# Editing an antibody Fv against a bacterial UPF0033 domain-containing protein

Target (its residues carry no prefix): MAGNRATKRLDITGDCCPITFVKTKLALEEMQPGEILEVLLKDGDPLANVPRSLKDEGHRILQVQQVNSDTYLLIVERGKGE

Starting Fv (heavy chain H: and light chain L:, each numbered sequentially): VH: EVQLVQSGAEVKKPGESLKISCKGSGYTYKAYIFGWVRQMPGKGLEWMGLIYPVIDITEYSPSFQGQVTISADKSITTAYLQWSSLKASDTAMYYCARTEGSIKSTELSWGQGTLVTVSS VL: DIVMTQTPLSSPVTLGQPASISCRSSQSLELSGGKIYLSWLQQRPGQPPRLLIYEASKRFSGVPDRFSGSGAGTDFTLKISRVEAEDVGVYYCMQNLYLPWTFGGGTKVEIK

Predicted structure:
């Protein structure tokens, strides 16, 4: 569909900190501002740290959805900055 | 069963602190967003800000940044709106609203409102 | 910020007659793909707001079919085909395309 913002998916449910944030940051760096990253991540340290770190880097959290008892889907808009 | 219940009406004096609450259902299968809306007497609705309780991230309207604090309980069922020093101009009805996990969701549930009266 | 401008401020109507409320946004509320981030809320006297219409034209569950929404881009309309006593209240348009979420100034519908 014309005009659709690109969507990229990342599954970090098998990763531990700090790799969870590093993978997420690298994925966003490959994207253009305004593009959408879907991140699947575990409850606990990833959920406590990844969204806050992404906001601190200038990205925007658009949605947080619990998909099961220990797993979340995070929808992130790539910010303009670095 | 899913209801937003806000804390009761408050009568305060200028300079006093206040924290009001909004409690949703205790079930955690969805990550909700809580928002706060001000309605001054005889006036319209003003969005104040929101919180994603599960990730403890807040977003404020520019008009309210630094004026209030929005927070949530770690159990993610209750959101709070807080003033460190009330002014008479804070007299208003305050509504909480809750939606499932997206700032673009249109299905808002509304609390019954908390009337805050600030007078000398 | 997206500015939402509502007219009229007050709409006194005779019971059983139509009412029409206009809302204009300072920028388009459509993204590519056609979804429209415009909602209409009803606030009856002494009550919290409730959702009537979402995505400019879709009635929320339980909303009577005398309420209809239309419009696209920056211009939107809420119509009540036959105003009933229970429709007295203030109606707001709201956008949730971008933060901050913003509301129109409200239109008071009352029976004359």
């Amino acid at each position: 569909m014309a005009g659709n913002r690109a969507t990229k998916r990342l599954d970090i449910t098998g990763d531990c900190c700090p790799i969870t944030f590093v993978k997420t940051k690298l994925a966003l760096e490959e994207m253009q501002p305004g593009e959408i990253l879907e991140v699947l991540l575990k409850d606990g340290d990833p959920l406590a740290n990844v969204p806050r770190s992404l906001k601190d880097e200038g990205h925007r959290i658009l949605q947080v959805q619990q998909v099961n008892s220990d797993t979340y889907l995070l929808i992130v808009e790539r910010g303009k900055g670095e | 069963e899913v209801q937003l219940v806000q804390s009761g009406a408050e009568v305060k004096k200028p300079g006093e602190s206040l924290k009001i609450s909004c409690k949703g259902s205790g079930y955690t299968y969805k990550a909700y967003i809580f928002g706060w809306v001000r309605q001054m007497p005889g006036k319209g609705l003003e969005w104040m800000g929101l919180i994603y309780p599960v990730i403890d991230i807040t977003e404020y309207s520019p008009s309210f940044q630094g004026q209030v604090t929005i927070s949530a309980d770690k159990s993610i069922t209750t959101a709070y709106l807080q003033w460190s020093s009330l002014k008479a101009s804070d007299t208003a009805m305050y509504y909480c609203a809750r939606t499932e996990g997206s700032i673009k969701s249109t299905e808002l549930s509304w609390g019954q409102g908390t009337l805050v009266t600030v007078s000398s | 910020d997206i500015v939402m401008t509502q007219t009229p401020l007050s709409s006194p109507v005779t019971l059983g007659q139509p009412a029409s409320i206009s809302c204009r946004s300072s920028q388009s509320l459509e993204l590519s793909g056609g979804k429209i981030y415009l909602s209409w809320l009803q606030q009856r006297p002494g009550q919290p707001p409730r959702l009537l219409i979402y995505e400019a034209s879709k009635r929320f569950s339980g909303v009577p079919d005398r309420f209809s929404g239309s419009g696209a881009g920056t211009d939107f309309t809420l119509k009540i085909s036959r105003v009933e006593a229970e429709d007295v209240g203030v109606y707001y348009c709201m956008q949730n395309l971008y933060l901050p979420w913003t509301f129109g100034g409200g239109t008071k519908v009352e029976i004359k």

All structures and binding outcomes here are computed predictions, not measurements.

## Variant 1

The edit is H:alanine 31 to valine, in CDR-H1, where the alanine rests against target Val64. If the binder is given this edit, it is predicted to bind far better.

The valine keeps Val64 and also reaches Gln65, Gln66 and Tyr72, probably filling space that alanine leaves open in this pose. This variant becomes the baseline.

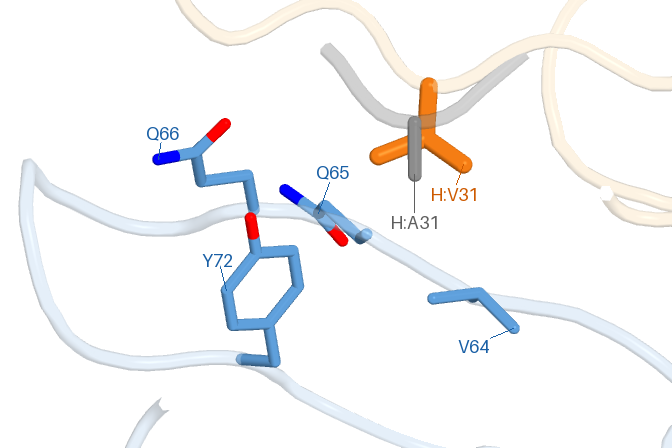
H:alanine 31 to valine beside Val64, Gln65, Gln66 and Tyr72, with the old side chain gray, the new one orange and target residues blue. Here and below, any dashes link polar atoms that lie close in one sampled model; the discussion ignores those that don't recur across predictions.

## Variant 2

This variant combines H:glycine 101 to isoleucine, H:serine 102 to arginine and L:leucine 99 to valine. In CDR-H3, the glycine pairs backbones with Val64, while the serine hydrogen-bonds to the Leu62 backbone and touches Gln63. The CDR-L3 leucine lies against Arg60. Introduced together, the edits are a large setback for predicted binding.

No reliable pose emerges, so contacts cannot explain the loss. Bulkier side chains may obstruct the close approach of CDR-H3.

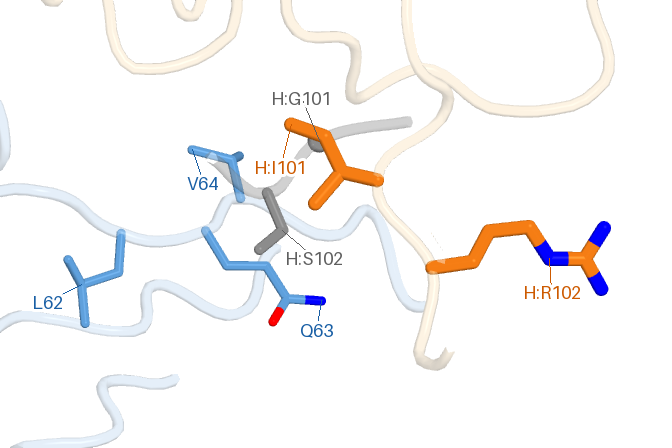
H:glycine 101 to isoleucine and H:serine 102 to arginine, laid onto the earlier pose near Leu62, Gln63 and Val64.

## Variant 3

The edits are H:tyrosine 52 to phenylalanine, H:proline 53 to valine and H:isoleucine 103 to valine. In CDR-H2, the tyrosine hydrogen-bonds to the Ile61 and Leu62 backbones and touches Ile61, Gln63 and Val64, while the proline has no lasting contact. The isoleucine rests on Leu62 and pairs with its backbone. With this trio, the binder ends up with weaker predicted binding.

The pose shifts, although H:Val103 still holds Leu62. Phenylalanine preserves ring packing but lacks the hydrogen-bonding hydroxyl, a plausible cause that is not isolated here.

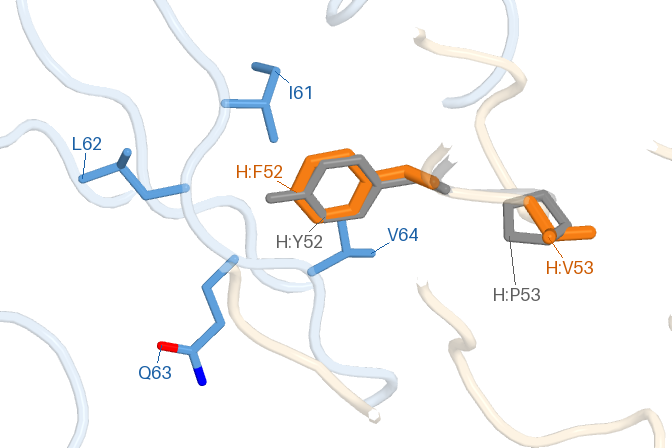
H:tyrosine 52 to phenylalanine and H:proline 53 to valine, with Ile61, Leu62, Gln63 and Val64.

## Variant 4

H:glutamate 59 to isoleucine changes a CDR-H2 residue that forms a salt bridge with Lys55. The edit is worth a look, because it greatly impairs modelled binding.

Isoleucine touches Lys55 but cannot complement its charge. The binder moves and H:Tyr52 loses its bonds to Ile61 and Leu62, suggesting that the salt bridge helps position the loop.

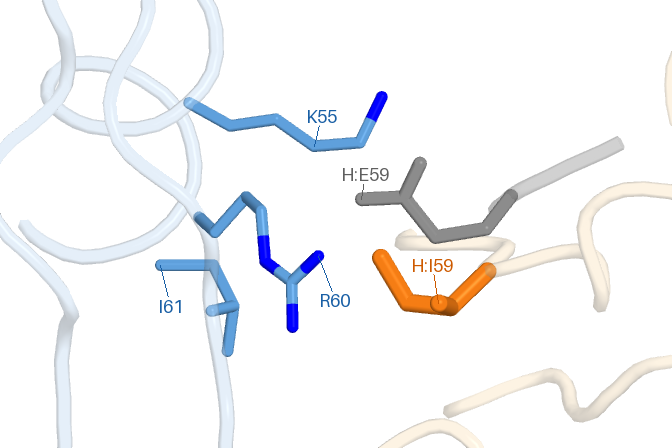
H:glutamate 59 to isoleucine, with Lys55, Arg60 and Ile61.

## Variant 5

H:isoleucine 103 to valine now comes alone, at the CDR-H3 contact with Leu62. Given this edit, the binder is expected to bind far worse.

In a shifted pose, valine pairs backbones with Gln66 and touches Gln65, Val67 and Leu73, while H:Tyr52 loses its bonds to Ile61 and Leu62. Both variants carrying this valine shift, so isoleucine's extra carbon may help seat the loop.

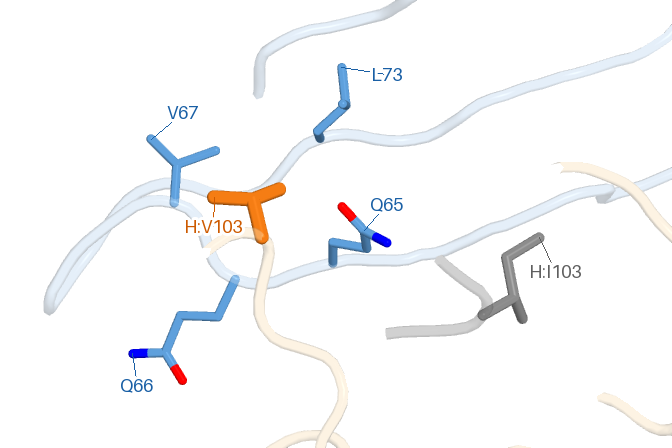
H:isoleucine 103 to valine near Gln65, Gln66, Val67 and Leu73, with the old binder laid onto the new pose.

## Variant 6

H:valine 31 to methionine alters the residue nestled among Val64, Gln65, Gln66 and Tyr72. Introduced into this binder, it is a major setback for predicted binding.

Methionine reaches Leu47 but gives up Gln65 and Gln66. The binder moves, again breaking the H:Tyr52 bonds, so the side chain is probably too long for this spot.

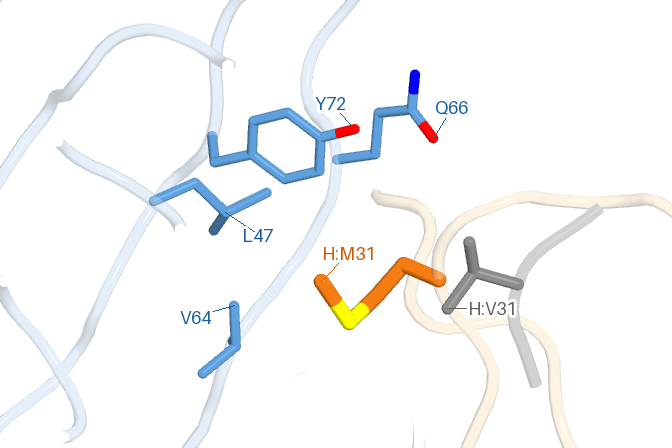
H:valine 31 to methionine near Leu47, Val64, Gln66 and Tyr72, with the old binder laid onto the new pose.

## Variant 7

Here H:tyrosine 52 to asparagine joins H:isoleucine 55 to valine and L:leucine 31 to tyrosine. H:Tyr52 holds the strand from Ile61 to Val64, H:Ile55 contacts Leu47, Pro51, Ile61 and Val64, and L:Leu31 grazes Gly3 and Asn4. As for this combination, computed binding ends up far worse.

The binder cannot be placed with confidence. Shrinking two CDR-H2 side chains may remove important hydrophobic packing, but the light-chain edit could also contribute.

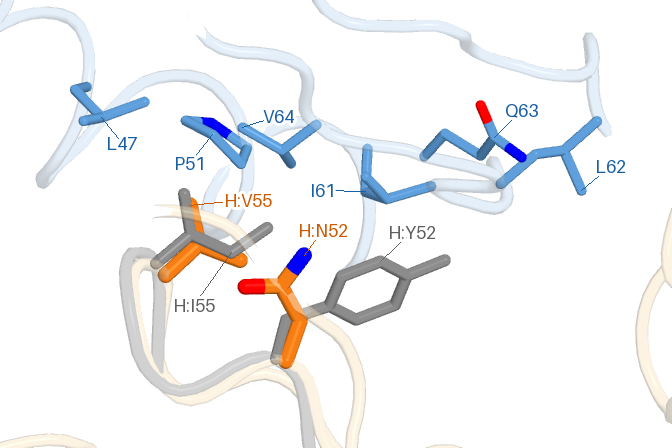
H:isoleucine 55 to valine and H:tyrosine 52 to asparagine, with Leu47, Pro51 and Ile61 through Val64.

## Variant 8

H:tyrosine 52 to leucine changes only the residue holding Ile61 through Val64. It deserves a look, because it sharply impairs predicted binding.

There is no dependable pose to inspect. Leucine is hydrophobic but offers neither a flat ring nor a hydroxyl, and this strand may favor both.

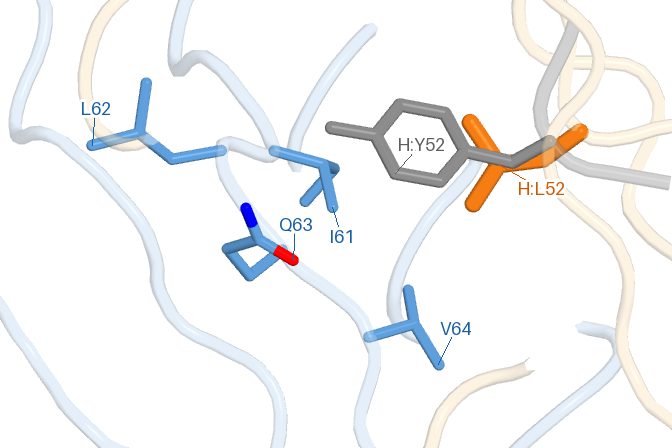
H:tyrosine 52 to leucine, with Ile61, Leu62, Gln63 and Val64.

## Variant 9

H:glycine 101 to tyrosine adds a side chain where CDR-H3 pairs backbones with Val64. If the binder receives it, binding is predicted to be far weaker.

The tyrosine lies against Gln63 and Gln65, and its backbone bonds to Gln66 instead. H:Tyr52 loses Ile61 and Leu62 as bonding partners, so making room for the ring seems to displace the binder.

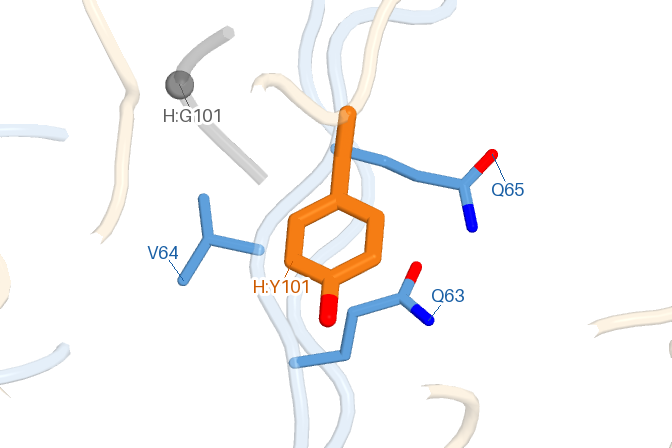
H:glycine 101 to tyrosine near Gln63, Val64 and Gln65, with the old binder laid onto the new pose.

## Variant 10

The edits are H:valine 31 to alanine, H:lysine 104 to glutamate and L:asparagine 96 to glutamate. The valine contacts Val64 through Gln66 and Tyr72, the lysine brushes Leu62, and the asparagine has no consistent partner. Introduced together, they are an improvement for predicted binding.

The pose shifts, and alanine now reaches everything valine did. The L:Glu96 backbone bonds to Gln63 and the H:Lys30 backbone to Gln66, while H:Glu104 makes no stable contact. The new seating may explain the gain, though no single edit can be credited. All three enter the baseline.

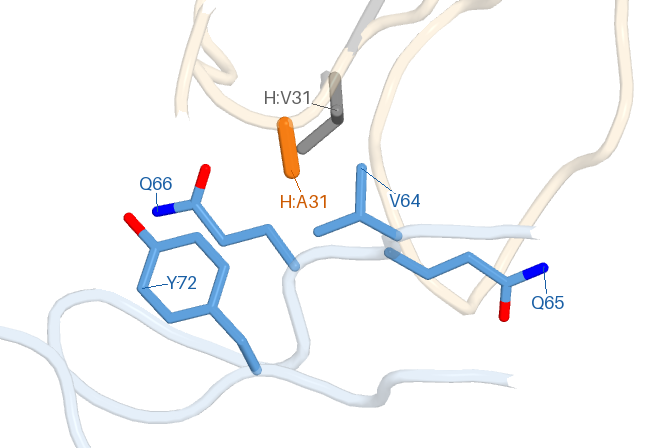
H:valine 31 to alanine, with Val64, Gln65, Gln66 and Tyr72.

## Variant 11

H:proline 53 to valine comes alone, at a CDR-H2 position without lasting target contact. As for this edit, the binder ends up binding better in the prediction.

Valine makes no steady contact either. Elsewhere H:Ile103 gains Gln65 and H:Ile33 loses Gln63, which hardly explains the result, though removing proline may relax the loop. The edit joins the baseline.

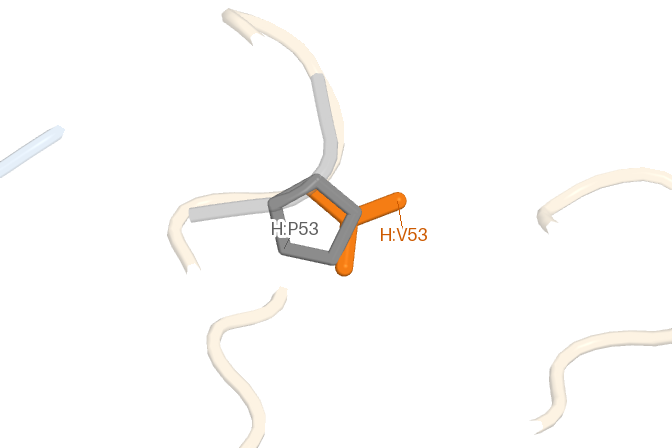
H:proline 53 to valine, with no target residue close enough to draw.

## Variant 12

This variant carries H:tyrosine 52 to proline, H:threonine 58 to isoleucine and L:leucine 99 to glutamine. The tyrosine still bonds to Ile61 and Leu62, and the threonine grazes Lys55. The leucine touches Arg60 and Leu62, with its backbone bonded to Arg60. The set is worth a look, because it impairs modelled binding.

L:Gln99 adds a bond to the Leu62 backbone and H:Ile58 still only grazes Lys55, but H:Pro52 scarcely reaches Val64. Losing the tyrosine probably outweighs the new bond.

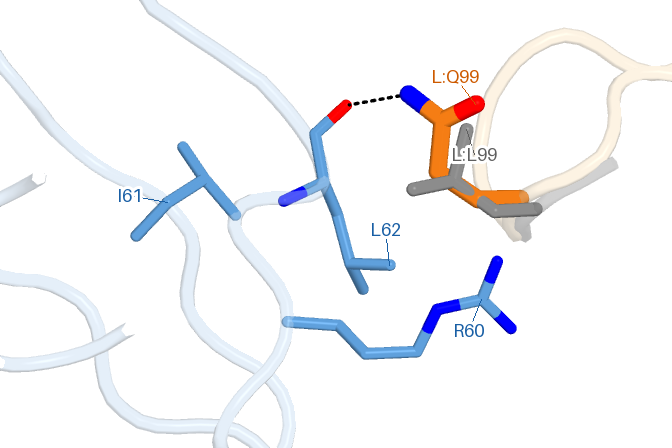
L:leucine 99 to glutamine, with Arg60, Ile61 and Leu62.

## Variant 13

The edits are H:isoleucine 103 to leucine, L:tyrosine 98 to methionine and L:leucine 99 to arginine. The isoleucine now contacts Gln65, Val67 and Leu73 and pairs backbones with Gln66. L:Tyr98 rests on Arg5 and Leu62, and L:Leu99 on Arg60 and Leu62. Given these edits, the binder is expected to bind far worse.

H:Leu103 and L:Met98 retain their predecessors' partners. L:Arg99 loses Leu62 and brings positive charge close to Arg60. Repulsion is a likely contributor, although the other changes in shape may matter.

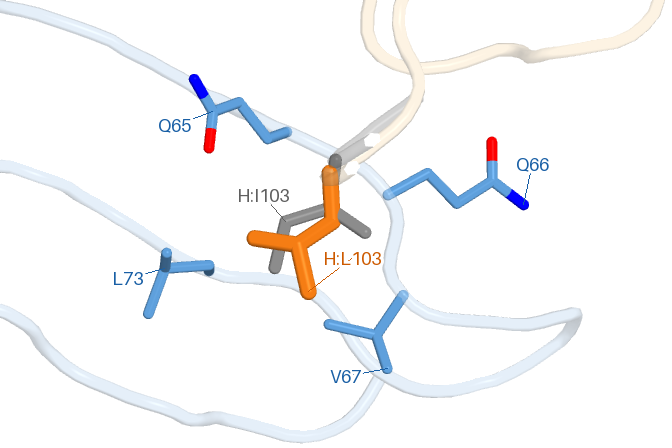
H:isoleucine 103 to leucine, with Gln65, Gln66, Val67 and Leu73.

## Variant 14

H:alanine 31 to valine returns, on a baseline where alanine touches Val64, Gln65, Gln66 and Tyr72. Introduced into this binder, it is a large setback for predicted binding.

Valine keeps only Val64 and Tyr72, and H:Tyr29 loses Gln66. The bulk that helped in variant 1 apparently crowds the strand in the newer pose, so an edit's value depends on its background.

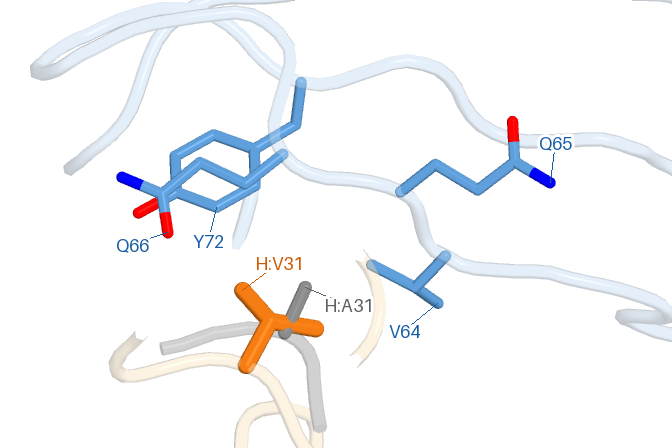
H:alanine 31 to valine, with Val64, Gln65, Gln66 and Tyr72.

## Variant 15

H:tyrosine 29 to asparagine comes with H:valine 54 to alanine and H:aspartate 56 to asparagine. The tyrosine lies against Gln66, the valine skims Leu47, Val64 and Tyr72, and the aspartate's backbone bonds to Arg52. With these edits, computed binding ends up worse.

H:Asn29 hydrogen-bonds to Gln66, but H:Lys30 and H:Ala31 lose their holds on it. H:Ala54 only brushes Leu47, and H:Asn56 lacks the Arg52 bond. These scattered losses plausibly add up.

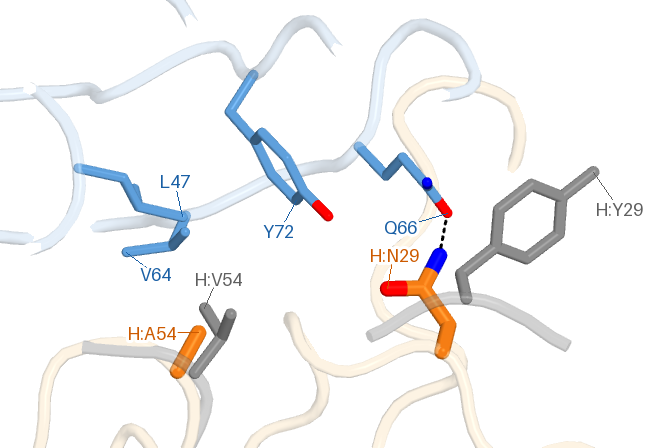
H:tyrosine 29 to asparagine and H:valine 54 to alanine, with Leu47, Val64, Gln66 and Tyr72.

## Variant 16

L:glutamate 96 to asparagine restores the starting residue where the CDR-L3 backbone bonds to Gln63. The edit is worth a look, because it leaves predicted binding about the same.

The bond survives, probably because it does not involve the binder's side chain. The baseline keeps glutamate.

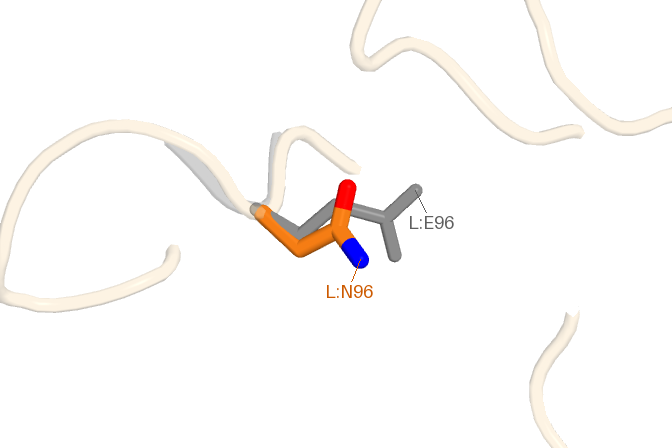
L:glutamate 96 to asparagine, with no target residue close enough to draw.

## What the target wants

The best design is variant 11, predicted to bind far better than the start. It carries H:proline 53 to valine, H:lysine 104 to glutamate and L:asparagine 96 to glutamate.

Final Fv: VH: EVQLVQSGAEVKKPGESLKISCKGSGYTYKAYIFGWVRQMPGKGLEWMGLIYVVIDITEYSPSFQGQVTISADKSITTAYLQWSSLKASDTAMYYCARTEGSIESTELSWGQGTLVTVSS VL: DIVMTQTPLSSPVTLGQPASISCRSSQSLELSGGKIYLSWLQQRPGQPPRLLIYEASKRFSGVPDRFSGSGAGTDFTLKISRVEAEDVGVYYCMQELYLPWTFGGGTKVEIK

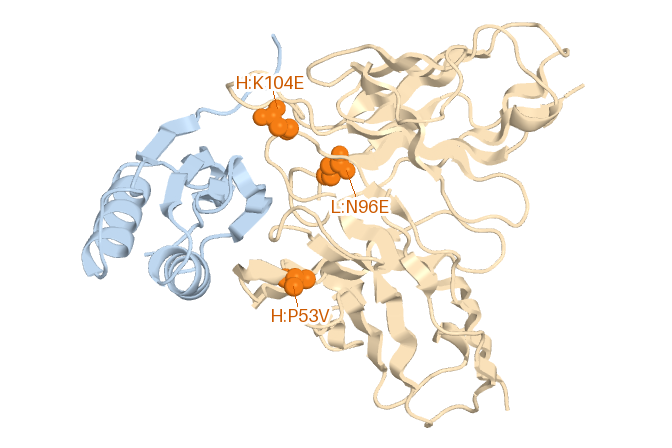
The final complex, with the target pale blue, the binder pale orange and side chains that differ from the start as orange spheres.

The predictions favor a binder that follows the target strand from Arg60 to Val67 with backbone hydrogen bonds and closely fitted side chains. H:Tyr52 supplies a ring and a hydroxyl, and every variant replacing it fares worse. Tiny H:Gly101 and branched, hydrophobic H:Ile103 pair with the Gln66 backbone. Position H:31 needs a small residue matched to the pose, here alanine.

On the target's helical surface, the modelled interface uses hydrophobic H:Ile55 and H:Ile57 around Pro51, and acidic H:Glu59 opposite Lys55. L:Tyr98 and L:Leu99 cover Leu62. Valine is favored over proline at H:53 despite making no steady contact.

The predictions argue against bulk at H:101, a long side chain at H:31, shortening H:Ile103 and removing the charge at H:59. Less certainly, they also disfavor a positive charge beside Arg60.